A tyrosine on one of the target's helices lies at the centre of this site, where all three CDR loops of a 123-residue nanobody (VHH) meet. The target is the anaerobic nitric oxide reductase transcription regulator from Pseudomonas, and the sequence used may be a single domain of it.

Target sequence: MPSSTSDGVGSPQTNLGLREAVDAYQKQLIQSALERHQYRWADVARALGLDRANLNRLARRLGVK

Starting nanobody: QLQLQESGPGLVKPSETLSLTCTVSGGSVSNALYAWGWIRQPPGKGLEWIGHILAIGFTLYNPSLENRVTISVDTSKNQFSLKLSSVTAADTAVYYCARESVFDLNENYFDYRGQGTLVTVSS

In silico complex, binder last:
């Protein structure tokens, strides 16, 4: 059975493990869309259903940009 | 247009498992851009997030409920479901299924939800 790694996840301090999992998934979606759309950020925003300012802010936070 | 409809028993006995299904029409539970989730509102109280499942099968649960909650997807029926085990009267609530963009998950912002279904836990 896969080990439920306790690297800070599951501490009583809230949703740290959830935030990290969500961040990783969002990052993967953005990176995949960038590859599909030849790094054309406007096309990526349209494909992901995000406006460009929000995409830019999210991509910077996630270390994709 | 996207529609979400809850179904399941409205009455559940204490210690048993609450089981609900959400049928999705006008969209796909397999769409990677969305998470599919459950929220509830006990009588006279605020909304409580239960959890989400992403199209890839990854689940995110409210820590206060996580040892009793299972959310799953049936792509062949375009449905997702909730099982909440070992229920007590405290689990009596209106239960809603909902959709959320995976880009809003940290805010628990649901852009669509069903009408809700009351589940009463009682002998």
């Amino acid at each position: 059975m896969p080990s439920s790694t306790s690297d800070g996840v599951g501490s009583p301090q809230t949703n740290l493990g959830l935030r990290e999992a969500v961040d990783a998934y969002q990052k993967q979606l953005i990176q995949s869309a960038l590859e599909r759309h030849q790094y054309r950020w406007a096309d990526v925003a349209r494909a992901l259903g995000l406006d460009r300012a929000n995409l830019n802010r999210l991509a910077r936070r996630l270390g994709v940009k | 247009q996207l529609q979400l409809q809850e179904s399941g028993p409205g009455l559940v006995k204490p210690s048993e498992t609450l089981s609900l299904t959400c049928t999705v029409s006008g969209g796909s539970v397999s769409n990677a851009l969305y998470a599919w989730g459950w929220i509830r509102q006990p009588p006279g109280k605020g909304l409580e997030w239960i959890g989400h499942i992403l199209a890839i099968g990854f689940t995110l649960y409210n820590p206060s409920l996580e040892n009793r909650v299972t959310i799953s997807v049936d792509t062949s029926k375009n449905q997702f479901s909730l099982k909440l085990s070992s229920v007590t009267a405290a689990d009596t609530a209106v239960y809603y299924c909902a959709r959320e963009s995976v880009f809003d998950l940290n805010e628990n912002y649901f852009d669509y939800r069903g009408q809700g279904t009351l589940v009463t836990v009682s002998s």

Nothing here was assayed: all structures and effects on binding are model predictions. Numbering runs sequentially along each chain and follows no antibody scheme.

At the start, that tyrosine, Y25, is surrounded by binder A32 (CDR1), L54 and I56 (CDR2) and V102 (CDR3). Binder F58 and L60 rest on target A21 and L18, binder L33 meets target L48, and binder F103 occupies a pocket lined by target Q26, L29, I30, L48, L50 and L58. Each design makes replacements in the best nanobody so far, called the parent, and is compared with it.

## Design 1: F103V+L105I

In brief, predicted binding with F103V+L105I is far worse. In the parent's CDR3, F103 fills the pocket and L105 lies against target V22. The variant cannot be placed reliably on the target, so its contacts are unknown. Valine may be too small for the pocket, but the two effects cannot be separated, and neither replacement is kept.

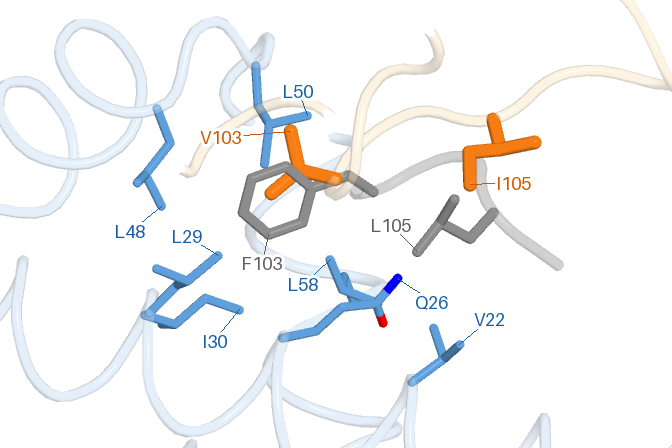
F103V+L105I overlaid on the parent's pose near target V22, I30 and L48, with old side chains gray, new ones orange and target residues blue. These views use one predicted model apiece and draw its polar contacts as dashes; the discussion ignores those that don't recur across predictions.

## Design 2: A32I

If A32I is made, predicted binding stays about the same. This CDR1 residue hydrogen bonds to target Y25 through its backbone, which isoleucine does as readily as alanine. The binder moves, but the larger side chain finds no new partner, and A32 stays.

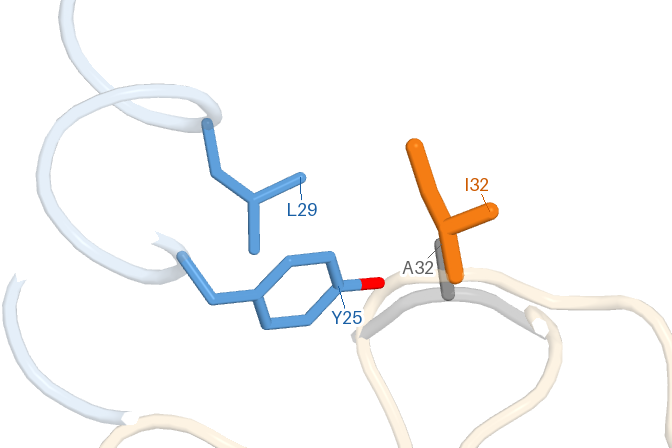
A32I beside target Y25 and L29.

## Design 3: F103I+N106S

The F103I+N106S variant shows much poorer predicted binding. It removes the aromatic ring from the pocket and shortens a CDR3 residue that only grazes target R19. No dependable binding geometry emerges. Loss of the ring is the likelier cause, given its extensive contacts, though this pair does not isolate it. The parent is retained.

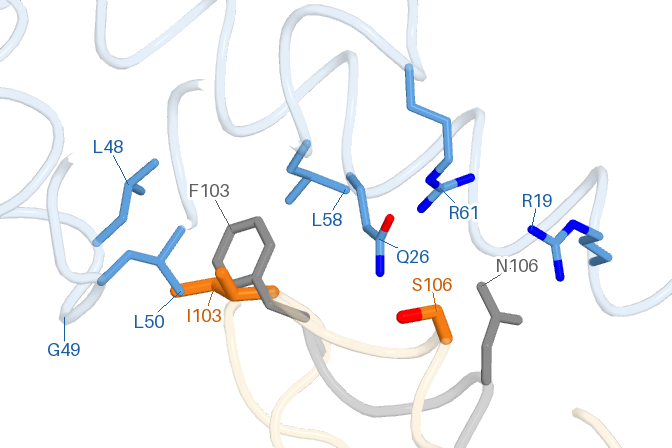
F103I+N106S overlaid on the parent's pose, with target R19, Q26, L48, L50 and L58.

## Design 4: A55P

With A55P, binding is expected to increase relative to the parent. Alanine at this CDR2 position has no persistent contact with the target, whereas proline lies against target Y25 as the binder resettles. Proline rings associate well with aromatic faces, and the restricted backbone may also steady the loop. A55P is carried forward.

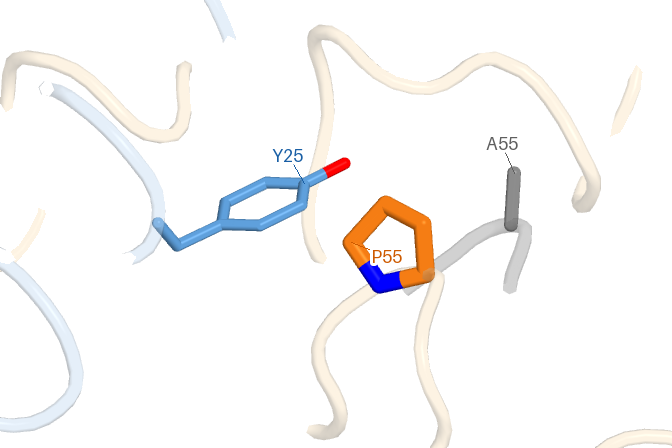
A55P beside target Y25.

## Design 5: L33M

The prediction for L33M is that binding deteriorates. Both side chains reach from CDR1 to target L48, although the binder's placement changes, so no lost partner explains the decline. Branched leucine may fit this surface better than the longer, more flexible methionine. L33 stays.

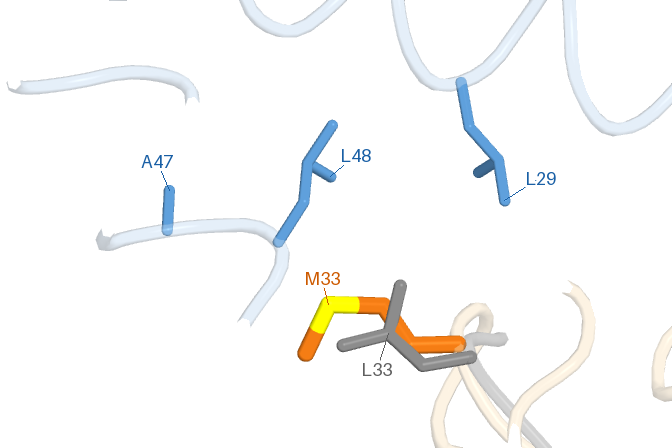
L33M with target L29, A47 and L48.

## Design 6: A32E+Y109S

Under A32E+Y109S, modelled affinity moves upward. In an adjusted pose, E32 keeps the backbone hydrogen bond to target Y25 and adds contact with target L29, probably through the nonpolar stem of its side chain. Position 109 in CDR3 has no lasting target contact as either tyrosine or serine. The added contact is a plausible cause, but an indirect effect of S109 cannot be excluded. Both replacements enter the parent.

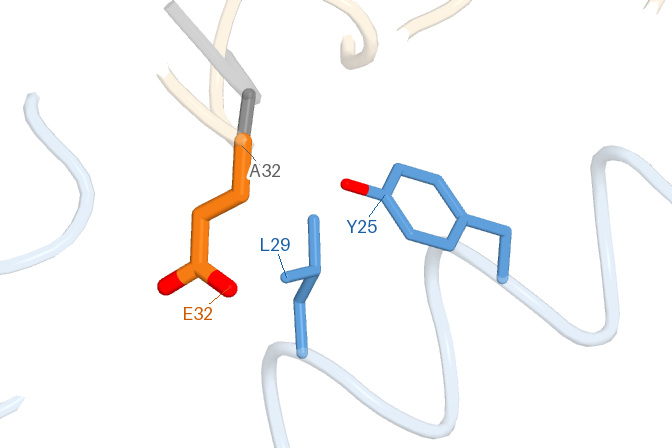
A32E beside target Y25 and L29.

## Design 7: F58I

In a word, the prediction for F58I is better. In the parent, this CDR2 phenylalanine lies across target L18 and A21; isoleucine instead meets target A21 and V22 as the binder repositions. A compact aliphatic side chain may sit more snugly against these small helical residues than a ring does. F58I is carried forward.

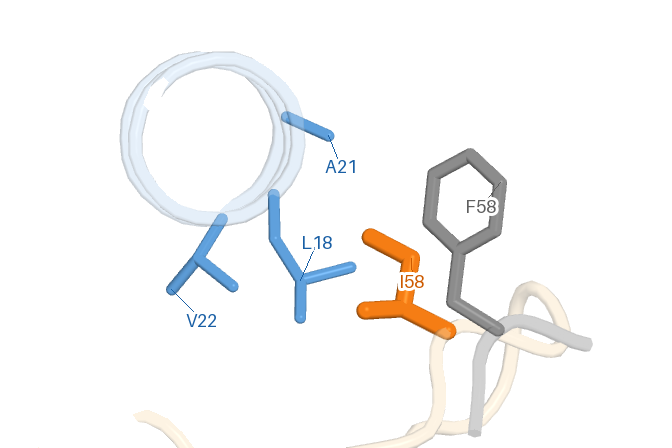
F58I with target L18, A21 and V22.

## Design 8: T59W

If T59W is introduced, predicted binding goes down. T59 in CDR2 only brushes target L18. Tryptophan adds glancing contacts with target P2 and G10, near the start of the chain, and the pose changes. Its bulk may disturb the fit without burying much surface in return. T59 stays.

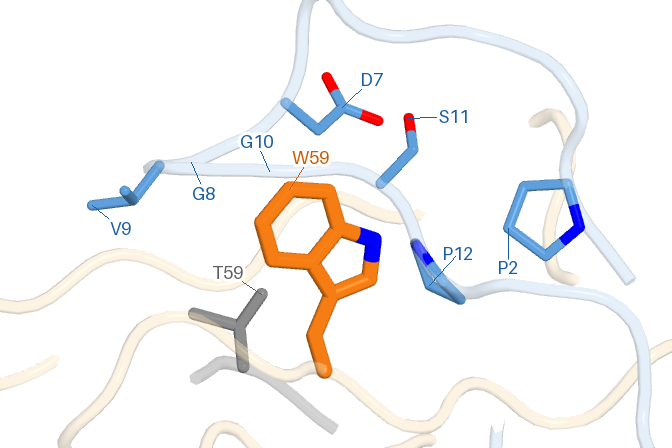
T59W with target P2 and the stretch from D7 to P12.

## Design 9: P55D

The P55D variant shows far poorer computed binding. Where proline rests on target Y25, aspartate hardly reaches it. The binder reorients, so that its I58 leaves target A21 while its framework residue W49 meets target L18. A charged carboxylate is probably a poor substitute for a nonpolar ring next to this tyrosine. P55 is retained.

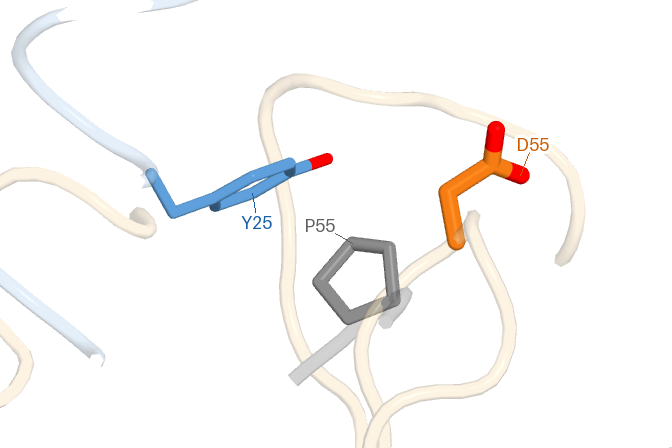
P55D beside target Y25.

## Design 10: T59I+F103V

With T59I+F103V, binding is expected to fall sharply relative to the parent. Position 59 still only skims target L18. V103 retains just target L50 and L58 from the pocket, and in the altered pose binder L33 loses target L48. These losses point toward an underfilled pocket, although this design alone cannot apportion the effect. Neither replacement is kept.

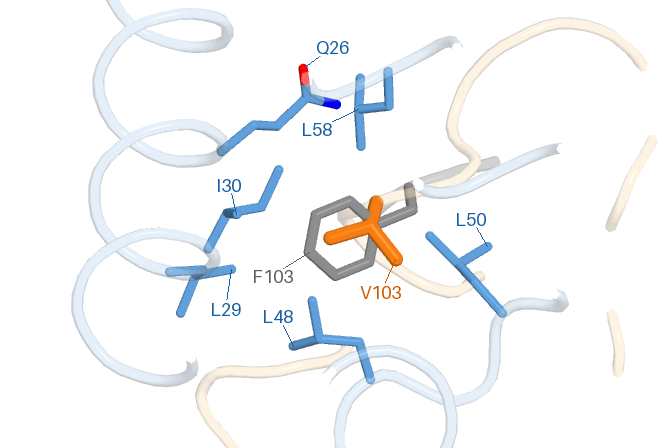
F103V among target Q26, L29, I30, L48, L50 and L58.

## Design 11: P55G+I56G

The prediction for P55G+I56G is that binding holds roughly steady. Both CDR2 side chains leave target Y25, but G55 forms a backbone hydrogen bond to it. As the binder moves, its W49 gains target S11, P12 and L18, while its I58 loses target A21 and its F103 loses target I30. The gains may offset the losses, with flexible glycines permitting a different fit. The parent is unchanged.

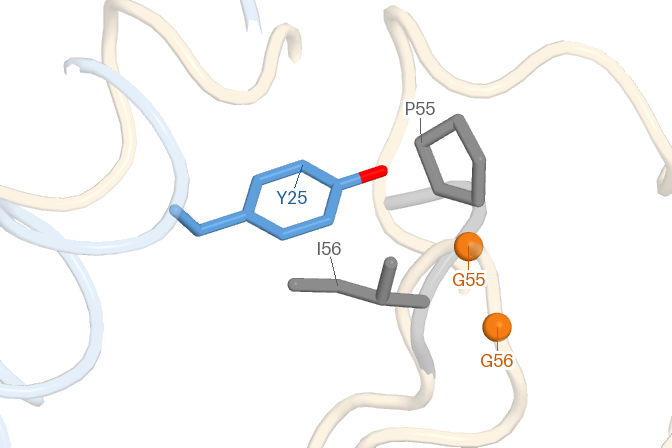
P55G+I56G beside target Y25.

## Design 12: T59I

Under T59I alone, modelled affinity hardly moves. The pose changes, but isoleucine, like threonine, makes only marginal contact with target L18, and it is not adopted. Because design 10 has the same parent, this result implicates F103V in the large loss seen there.

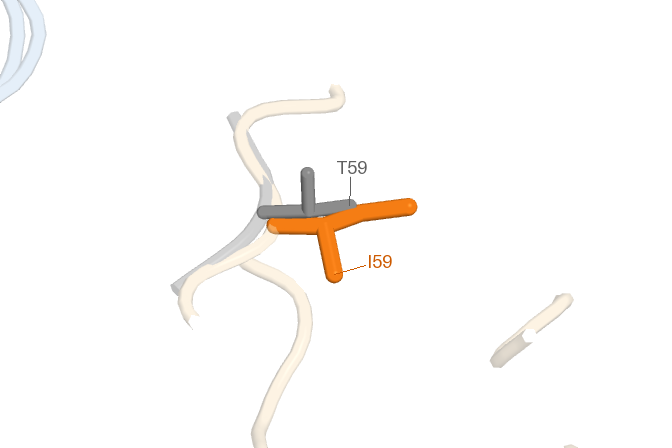
T59I, with no target residue near enough to be drawn.

## Design 13: I56K+I58M

In a word, the prediction for I56K+I58M is worse. K56 gives up target Y25 for a faint contact with target Q28, and M58 keeps target A21 but not V22. The repositioned binder gains a salt bridge from its E32 to target R36 and contact between its W49 and target L18. These apparently fail to repay the lost nonpolar contacts along the helix. Either replacement could be responsible, and both are dropped.

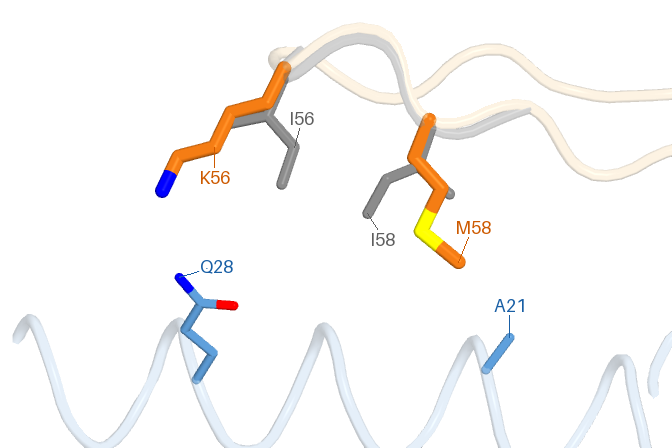
I56K+I58M with target A21 and Q28, the parent overlaid on the new pose.

## Design 14: E100S

If E100S is made, predicted binding goes up. Neither residue at this CDR3 position contacts the target consistently, so direct contacts do not explain the gain. The pose does change, and removing a charge near the base of the loop may help it settle. E100S is carried forward.

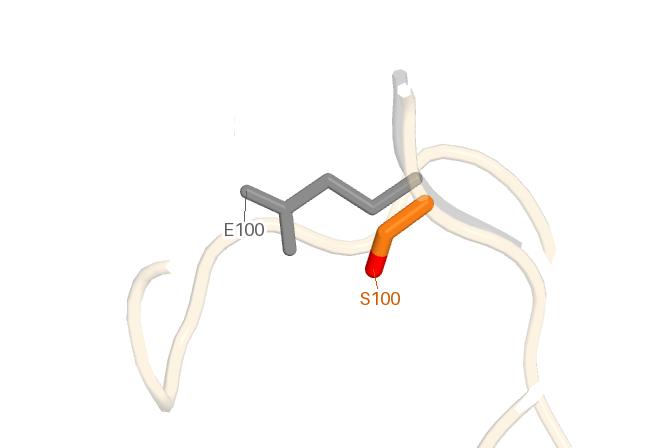
E100S, with no target residue within drawing range.

## Design 15: I58W

The I58W variant shows much poorer predicted binding. In the current parent I58 sits against target A21, and tryptophan keeps that partner without adding another, while the binder is displaced. Together with the gain from F58I, this suggests that large aromatic side chains fit poorly between CDR2 and the helix. I58 stays.

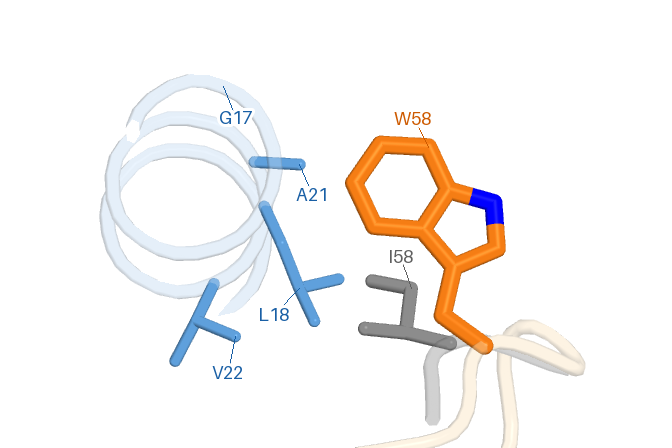
I58W with target G17, L18, A21 and V22.

## Design 16: I56L

With I56L, binding is expected to decrease relative to the parent. Leucine still lies against target Y25, and a change of pose brings binder I58 onto that tyrosine too, so the contacts offer no clear explanation. Since the two residues are isomers, side-chain shape may matter in this loop context. I56 is retained.

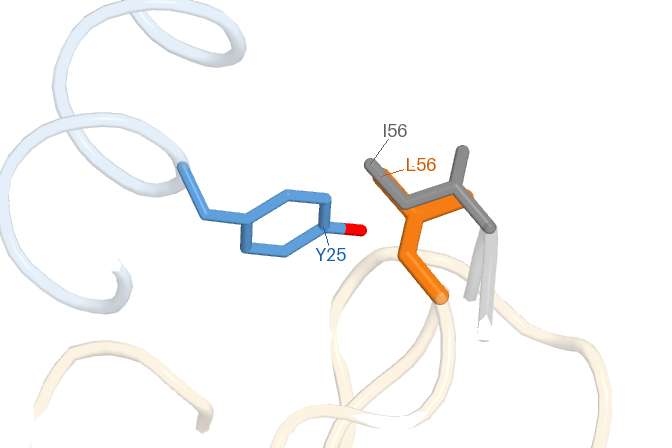
I56L beside target Y25.

## Design 17: F103Y

The prediction for F103Y is that binding deteriorates severely. Tyrosine keeps most of the pocket contacts and adds a hydrogen bond to the backbone of target Q26, but loses target L48. Burying a hydroxyl among leucine and isoleucine side chains probably costs more than that bond returns. F103 stays.

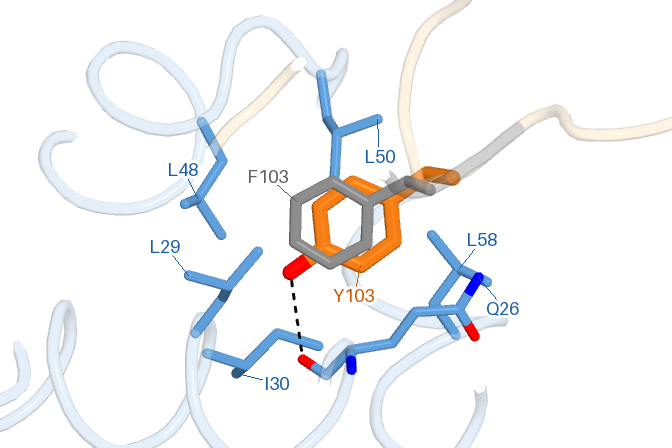
F103Y among target Q26, L29, I30, L48, L50 and L58.

## Design 18: L33W

Under L33W, modelled affinity moves steeply downward. Tryptophan keeps target L48 and also reaches target L29, so no missing contact accounts for the drop. Both target residues line the pocket that holds binder F103, and the indole may crowd its rim. L33 is retained.

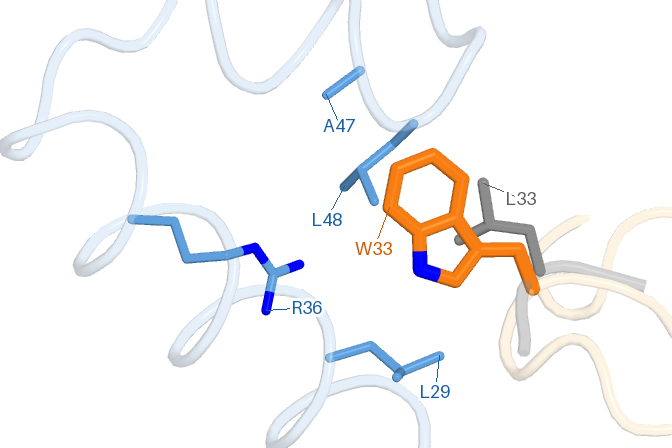
L33W with target L29, R36, A47 and L48.

## Design 19: F103I

In brief, predicted binding with F103I is far worse. Isoleucine reaches target Q26, L29, L50 and L58 but not I30 or L48. Binder L33 also loses target L48, while binder V102 gains target L29. Hydrophobicity alone thus seems insufficient, and the pocket appears to need the reach and flat shape of a phenyl ring. The replacement is not kept.

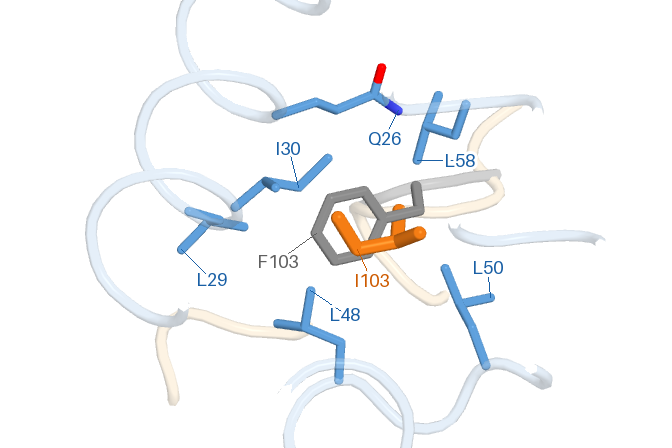
F103I among target Q26, L29, I30, L48, L50 and L58.

## The resulting nanobody

The best overall is design 14, which carries A32E+A55P+F58I+E100S+Y109S. It is predicted to bind far better than the starting nanobody, and its interface is modelled with confidence.

Final sequence: QLQLQESGPGLVKPSETLSLTCTVSGGSVSNELYAWGWIRQPPGKGLEWIGHILPIGITLYNPSLENRVTISVDTSKNQFSLKLSSVTAADTAVYYCARSSVFDLNENSFDYRGQGTLVTVSS

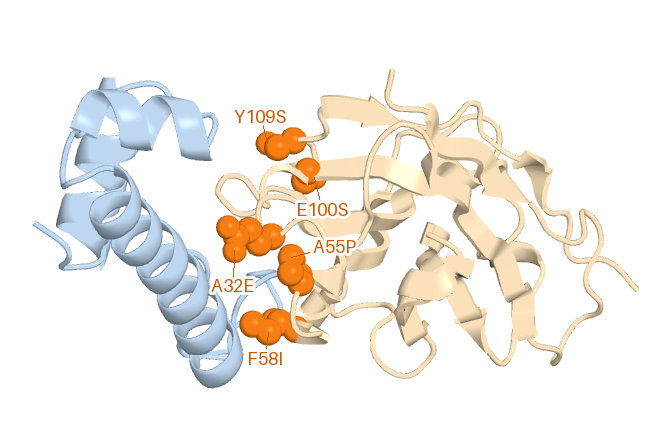
The whole final complex, with the target pale blue, the binder pale orange and side chains that differ from the start as orange spheres.

## What the predictions favor

Above all, the predictions favor phenylalanine at binder position 103, in the largely nonpolar pocket of target Q26, L29, I30, L48, L50 and L58. Every design with valine, isoleucine or tyrosine there fares far worse. At the pocket's rim, binder L33 suits target L48 better than methionine or tryptophan does.

Around target Y25, they favor the nonpolar side chains of binder P55 and I56, alongside a backbone hydrogen bond from binder position 32. Glycines at both 55 and 56 are tolerated without benefit, whereas aspartate at 55 and leucine at 56 are disfavored. Against target A21, binder position 58 does better with compact isoleucine than with either aromatic residue tested. Binder L54 and L60 on target V22, binder P63 on target P12 and binder V102 on target Y25 and Q26 also contribute contacts, but are never varied.

Away from direct contact, serine is favored over glutamate at binder position 100, while binder E32 and S109 are supported only as a pair. The changes to avoid are shrinking the pocket residue or making it polar, placing a negative charge at binder position 55, and putting tryptophan at binder positions 33, 58 or 59. An extra contact, hydrogen bond or salt bridge does not by itself improve predicted binding, which appears to depend more on nonpolar side chains matched in size and shape to the target's helices.